Fitting a minibinder to Alistipes cytosine deaminase

This site on cytosine deaminase from Alistipes poses a problem of mixed chemistry. It is mostly loop with a little strand, and its aromatic and aliphatic side chains lie among carboxylates, polar groups and exposed backbone. A binder has to cover the greasy parts while giving partners to the polar atoms it takes out of water.

Target sequence: MPQLRKIASNLLWTPQGWVRHPLVGLAGDGSVRSVASCPEPDRLAFVEFRAGVLVPDFPVDFRAVFERFRAAPARPLDEWLPSVVTPGRGVLVLISGLDYDSLQPTAFTRIERL

Starting design, a helical minibinder of 80 residues: SREELERIGRNLLQDFADLAWFYGKLHKAGQVTLEDLRRAFEEYLRKSEERVGGKDPEIYEKYKRLLEELYRRAEEEFRQ

Backbone model:
């Protein structure tokens, strides 16, 4: 089994709902292997904290897709995400610098593929 | 605007609070040290200065103090 990465963050969005304090396990090829909430860390796994909102199954052209969200009239991220996420297809992204109260972009909002 | 700067400050504080919560669990599991927490805290201070510091000194000082207090409480838990 390739080395597992574990990413901890503030929030994970899924089509089934929000997960607070997620711990997401990634396989060596970057695919998501596991999702947990409020877990006890595995002593054998290396966990890194990345502040923000994790989104699984985001389109692979994530910069262009996210720019459509930023350029459109303001709306909460979780109202928009169902229109672009296809369960089981895509990549895990981190959206950082978001306004947690409104779920809208700020001048510091960034997206990156994990 | 001042309202926007307040939101930036609150979000940074929330980001660090969640980090400190995870680091508390990881510390009990032997995976992070007090020095790791200190480095993270210093990163959040740097972000606060970059995003707020040149724009509104009062809001910057407010959220700097709140970050420092959160760090002090987390550090105390690490040492106990």
């Amino acid at each position: 089994m390739p080395q597992l990465r574990k990413i901890a963050s503030n929030l994970l969005w899924t089509p089934q709902g929000w997960v607070r304090h997620p711990l997401v396990g990634l396989a060596g090829d970057g695919s998501v292997r596991s999702v947990a909430s409020c877990p006890e860390p595995d002593r054998l796994a290396f966990v890194e904290f990345r502040a923000g909102v994790l989104v699984p199954d985001f389109p692979v052209d994530f910069r262009a897709v996210f720019e459509r969200f930023r350029a459109a009239p303001a709306r909460p991220l979780d109202e928009w995400l169902p229109s672009v996420v296809t369960p089981g297809r895509g990549v895990l992204v981190l959206i950082s610098g978001l306004d947690y109260d409104s779920l809208q972009p700020t001048a510091f909002t960034r997206i990156e593929r994990l | 605007s001042r309202e926007e700067l307040e939101r930036i400050g609150r979000n940074l504080l929330q980001d660090f609070a969640d980090l400190a919560w995870f680091y508390g669990k990881l510390h009990k599991a032997g995976q992070v040290t007090l020095e790791d927490l200190r480095r993270a805290f210093e990163e959040y201070l740097r972000k606060s200065e970059e995003r707020v510091g040149g724009k509104d000194p009062e809001i910057y000082e407010k959220y700097k103090r709140l970050l420092e207090e959160l760090y002090r409480r987390a550090e105390e838990e690490f040492r106990q």

Every structure and outcome here is a computed view of the interface, not a laboratory measurement.

The binder's first helix lies along the site. Its early turns meet the target loop from L98 to D101 and the nearby F108, and its later turns cross target N10, H21, F49 and V47. Mutations are always in the binder.

The first mutant combines R10->K, L19->Q and P57->R. R10 forms a salt bridge with target D101, L19 rests on target F49, and P57, in the third helix, has no steady partner. If you make these mutations, predicted binding goes down sharply, and the starting design stays. The mutant cannot be placed reliably on the target, so there are no contacts to say which change is responsible.

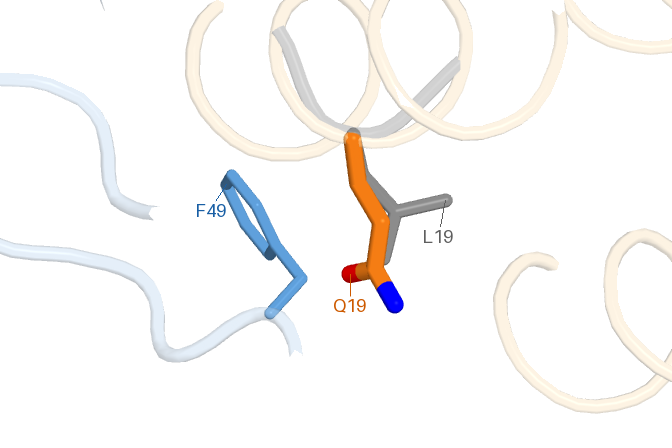
L19->Q beside target F49, laid onto the earlier pose, with the old side chain gray, the new one orange and the target blue. Here and below, any dashes link polar atoms that lie close in one sampled model; the text counts only contacts that most of the models share.

Next come Q14->I, D18->T and W21->E. Q14 grazes target N10, and W21 leans on target H21. D18 hydrogen bonds to both of those target residues, touches F49 and pairs with R20. With these mutations, modelled binding comes out stronger, and this becomes the best design so far. I14 reaches target Y100, T18 keeps the bond to N10 but gives up the bond to H21 and the salt bridge, and E21 now hydrogen bonds to H21. Binder K25 also finds target L44 and the backbone of P39. Added hydrophobic contact may help, though no single mutation can be credited.

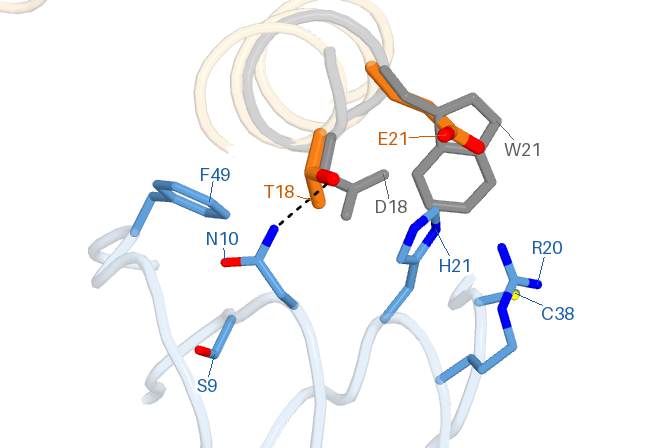
D18->T and W21->E with target N10, R20, H21 and F49.

K25->F replaces the lysine that bonds to the target's P39 backbone and lies along P41 and L44. Introduced into the binder, it gives a predicted affinity that is badly compromised, and it is dropped. No clear binding mode emerges. A phenyl ring cannot donate that hydrogen bond, and may be too bulky for this loop.

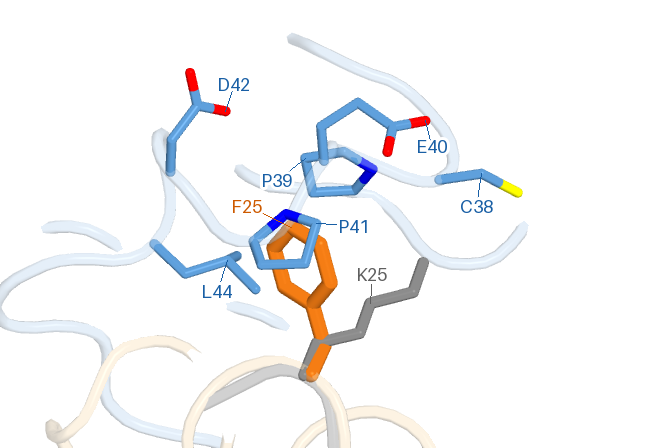
K25->F overlaid on the earlier pose, near target P39, P41 and L44.

The next mutant carries N11->Y, L19->D and F22->K. N11 bonds to target D99 and the L98 backbone and touches Y100. L19 meets target F49, while F22 sits among target A8, H21, P39, L44 and F49. In this model, the trio appears to leave the binder far worse at binding, with no dependable placement, and is set aside. Putting charges on a hydrophobic patch is a likely cost, and the tyrosine may crowd the loop.

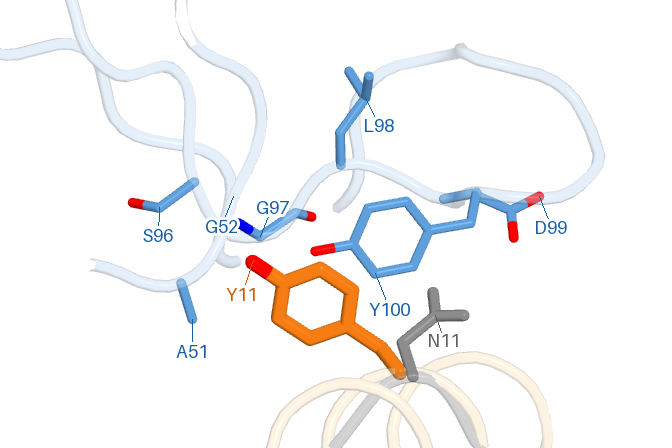
N11->Y on the earlier pose, against target G97, L98, D99 and Y100.

F22->S alone takes the ring out of that same patch. When introduced, it is predicted to impair binding severely, so phenylalanine stays. The complex is no longer well defined, probably because serine leaves the nonpolar surface uncovered.

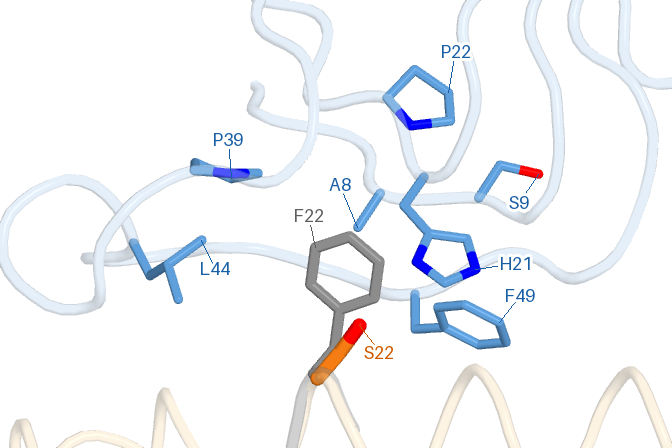
F22->S superposed on the earlier pose, among target A8, H21, P39, L44 and F49.

R51->L changes a second-helix residue that lies against target F108. If you make it, expected binding goes down a long way, and arginine is retained. Leucine still touches F108, but at the other end of the interface binder K25 loses its hold on target P39, P41 and L44, while binder A29 settles against P41. The local contact does not explain the loss; the distant changes suggest that the binder shifts.

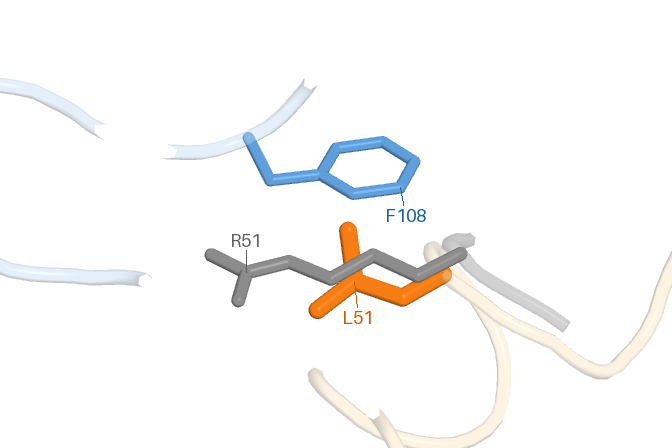
R51->L next to target F108.

R7->H, L19->V and R51->H together alter the salt bridge to target D99 and the contacts with target F49 and F108. Computed binding comes out much weaker than for the best design so far, which stands. The mutant's position is uncertain. Histidine is shorter than arginine and mostly neutral, so a lost salt bridge is one plausible contributor.

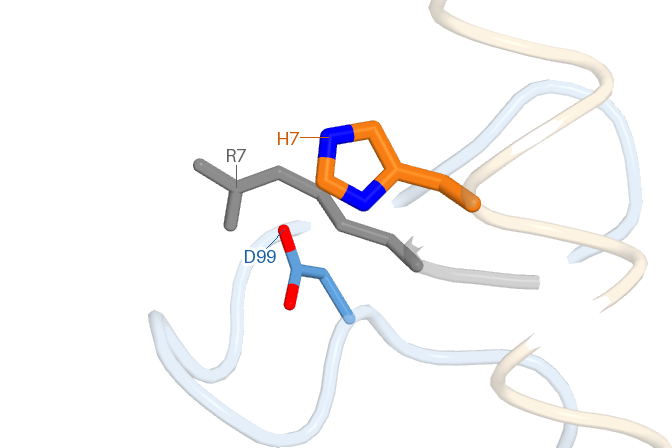
R7->H with target D99.

Another mutant brings I14->Q, K25->L and K55->I. I14 covers target Y100, K25 holds the target's P39 loop, and K55 in the second helix makes no lasting contact. The set gives a modelled affinity that is compromised, and is not kept. Q14 still meets Y100 and adds a bond from its backbone to target N10, but L25 retains only target L44. Binder I8, R10 and N11 pick up contacts, while N11 leaves target Y100 and L26 leaves target V47. Losing the lysine's hydrogen bond may outweigh the gains.

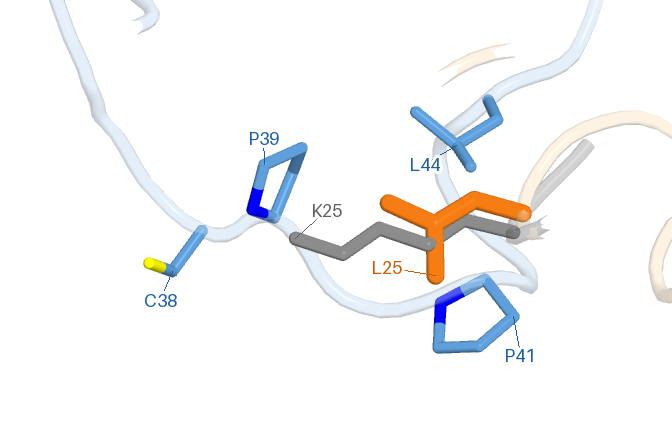
K25->L beside target P39, P41 and L44.

R7->W, E21->K and A29->S replace, respectively, the partner of target D99, a hydrogen bond to target H21 and a glancing contact with target P41. In this model they appear to leave the binder much worse at binding, and none is carried forward. There is no trustworthy pose to inspect, although removing one charge and reversing another could spoil both polar pairings.

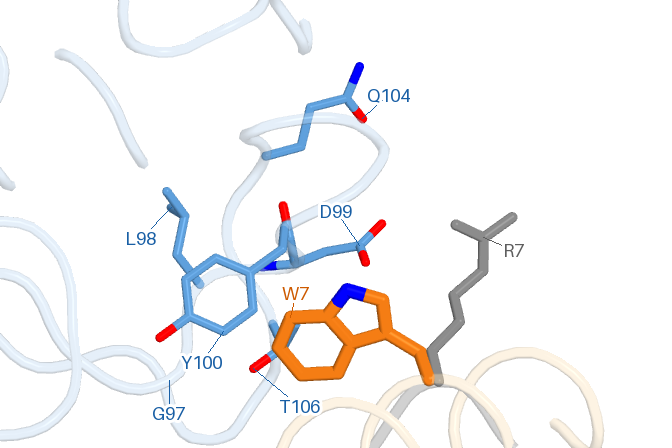
R7->W placed on the earlier pose, near target D99, Y100 and T106.

L26->A trims a side chain that touches target L44 and V47. This mutation improves predicted binding and gives the new best design so far. Alanine keeps only L44, and binder E21 loses its bond to target H21, so the contacts do not account for the gain. Perhaps a smaller residue lets this end of the helix seat more comfortably.

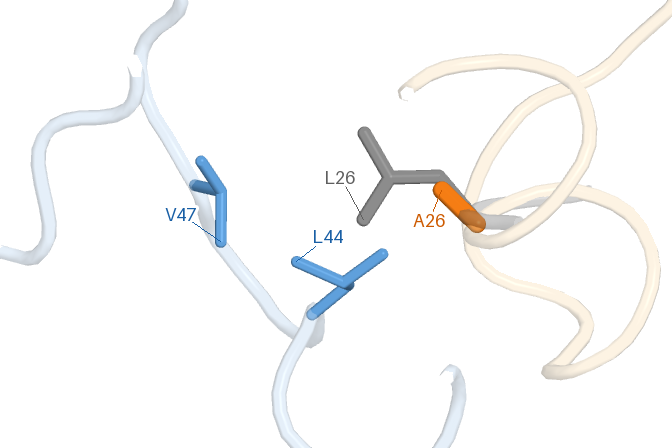
L26->A with target L44 and V47.

On that background, N11->T changes the residue that bonds to target D99 and the L98 backbone and touches Y100. If you make it, computed binding falls steeply, so the mutant is discarded. No convincing arrangement is found. The shorter, branched threonine may fail to replace the amide's bonds in this particular sequence.

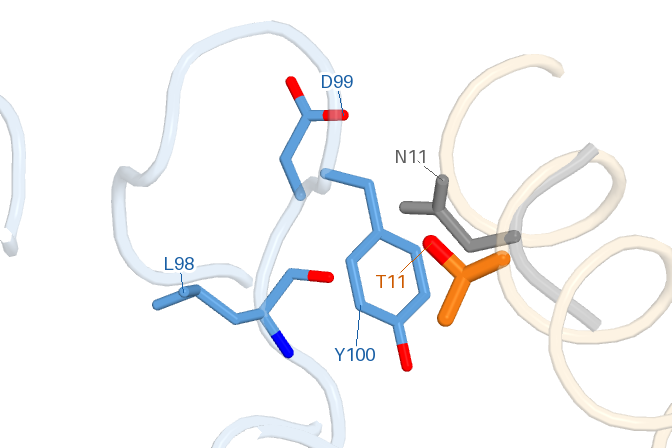
N11->T laid over the earlier pose, with target L98, D99 and Y100.

F22->N puts an amide where the ring meets target A8, H21, P39, L44 and F49. With it, predicted binding comes out far weaker than for the best design so far, and F22 remains. As with serine, the binder finds no settled position, which suggests that this patch needs a large nonpolar group.

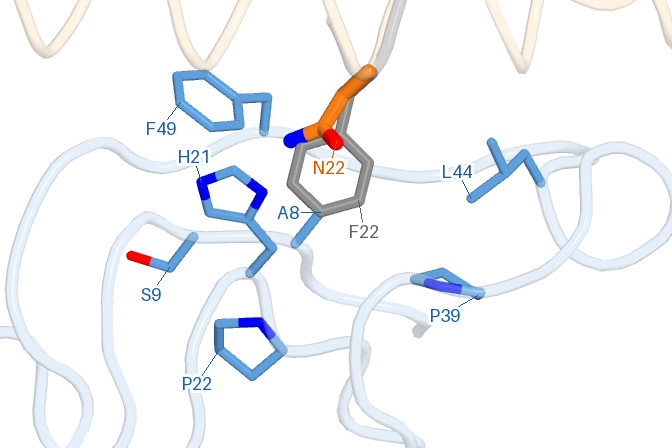
F22->N on the earlier pose, surrounded by target A8, H21, P39, L44 and F49.

I8->M, F22->Y and A26->V act on the contacts with target F108, the patch around F49, and L44, in that order. Together they give an expected affinity that is heavily compromised, and are rejected. M8 and V26 keep their partners. Y22 holds target A8 and L44 but trades H21, P39 and F49 for V47, and binder K25 lets go of P39 and P41. The added hydroxyl, the larger valine or both may displace the helix.

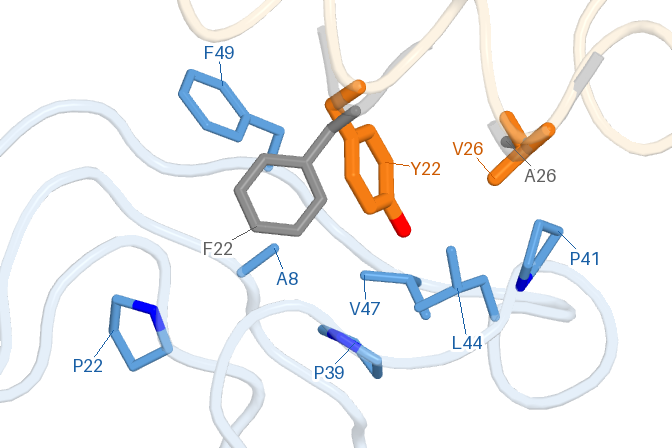
F22->Y and A26->V with target A8, P39, L44, V47 and F49.

Then come R10->K, K25->R and A26->L, at residues that engage target D101, the P39 loop and L44. In this model they appear to leave the binder worse at binding, and are not adopted. K10 keeps the salt bridge, and R25 keeps the backbone bond but loses its packing. L26 regains target V47 and binder E21 bonds to target H21 again, while binder F22 parts from target P39 and L44. That fits the idea that bulk at position 26 hinders its neighbours, though the arginine could contribute too.

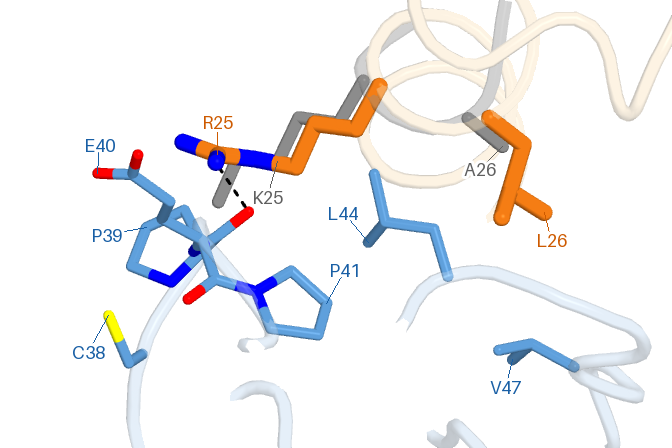
K25->R and A26->L near target P39, P41, L44 and V47.

I14->L, D15->E and R51->K each keep the chemical class. I14 touches target Y100, D15 hydrogen bonds to Y100 and touches target A51, and R51 lies on target F108. When introduced, they greatly impair modelled binding, and the best design so far is unchanged. With no reliable complex, one can only infer that length and shape matter at one or more of these positions.

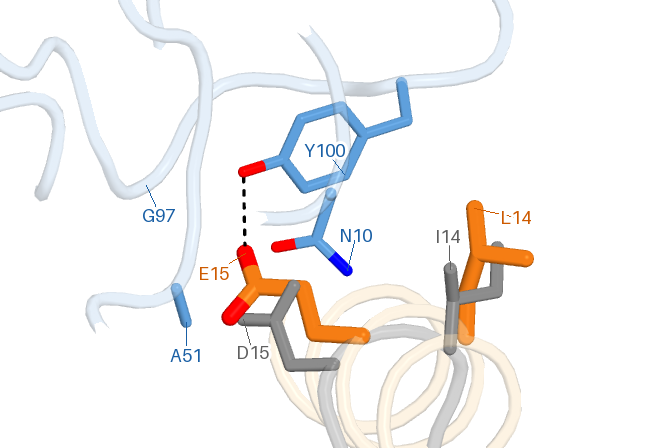
D15->E and I14->L with target N10, A51, G97 and Y100.

N11->T now returns with A17->T and L19->Q. N11 bonds to target L98 and D99, A17 has no steady contact, and L19 rests on target F49. If you make all three, predicted binding goes up, and they are kept. T11 preserves the L98 backbone bond and lies against target G97 and Y100, without the bond to D99. Q19 still covers F49, and T17 remains without a steady partner. The salt bridge to target D99 passes from binder R7 to R10, and binder D15 gains a bond to target N10. Since N11->T alone does so poorly on the same background, one or both companions must change its effect, but the contacts do not show how.

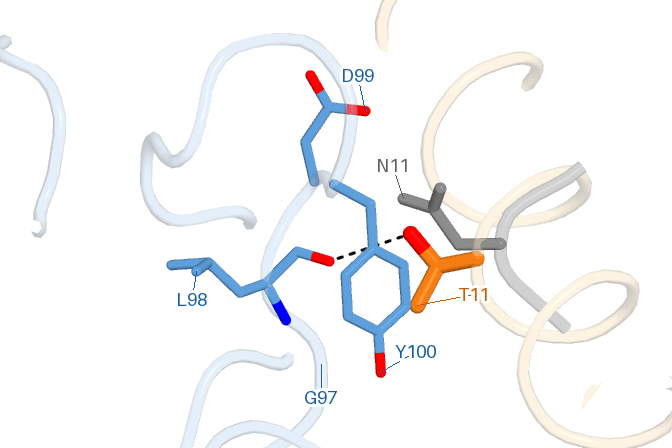
N11->T against target G97, L98, D99 and Y100.

That mutant is the best overall and is predicted to bind far better than the start. It carries N11->T, Q14->I, A17->T, D18->T, L19->Q, W21->E and L26->A, and its interface is modelled with confidence.

Final design: SREELERIGRTLLIDFTTQAEFYGKAHKAGQVTLEDLRRAFEEYLRKSEERVGGKDPEIYEKYKRLLEELYRRAEEEFRQ

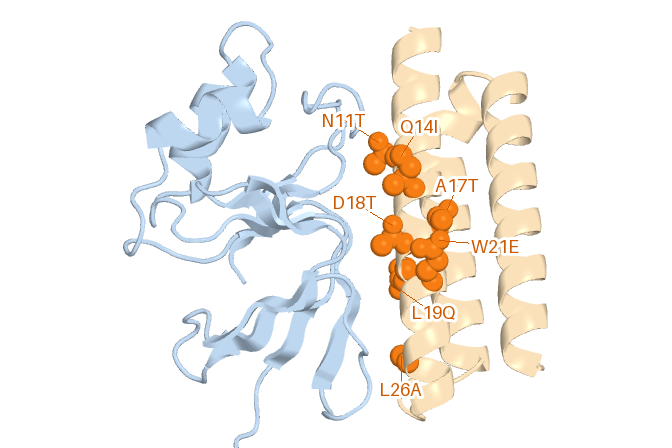
The whole final complex, with the target pale blue, the binder pale orange and the side chains that differ from the start as orange spheres.

The predictions favor one helix carrying most of the interface. The clearest preferences, from single mutations, are phenylalanine at binder position 22 over target A8 and F49, lysine at 25 beside target P41, alanine rather than leucine at 26, and, from the second helix, arginine at 51 on target F108. Less well isolated are I8 on target F108, I14 and D15 around target Y100, T18 bonded to target N10, and arginines at 7 and 10 facing the target's acidic D99 and D101. Position 11 suits a small polar residue that bonds to the target's L98 backbone, with threonine favored only alongside T17 and Q19. Position 19 can cover target F49 with leucine or glutamine, depending on the rest of the sequence.

The predictions argue against small polar residues at 22, a hydrophobic replacement for the lysine at 25, and added bulk at 26. They also caution against assuming that a conservative swap is harmless, or that a mutation behaves the same alone as in combination.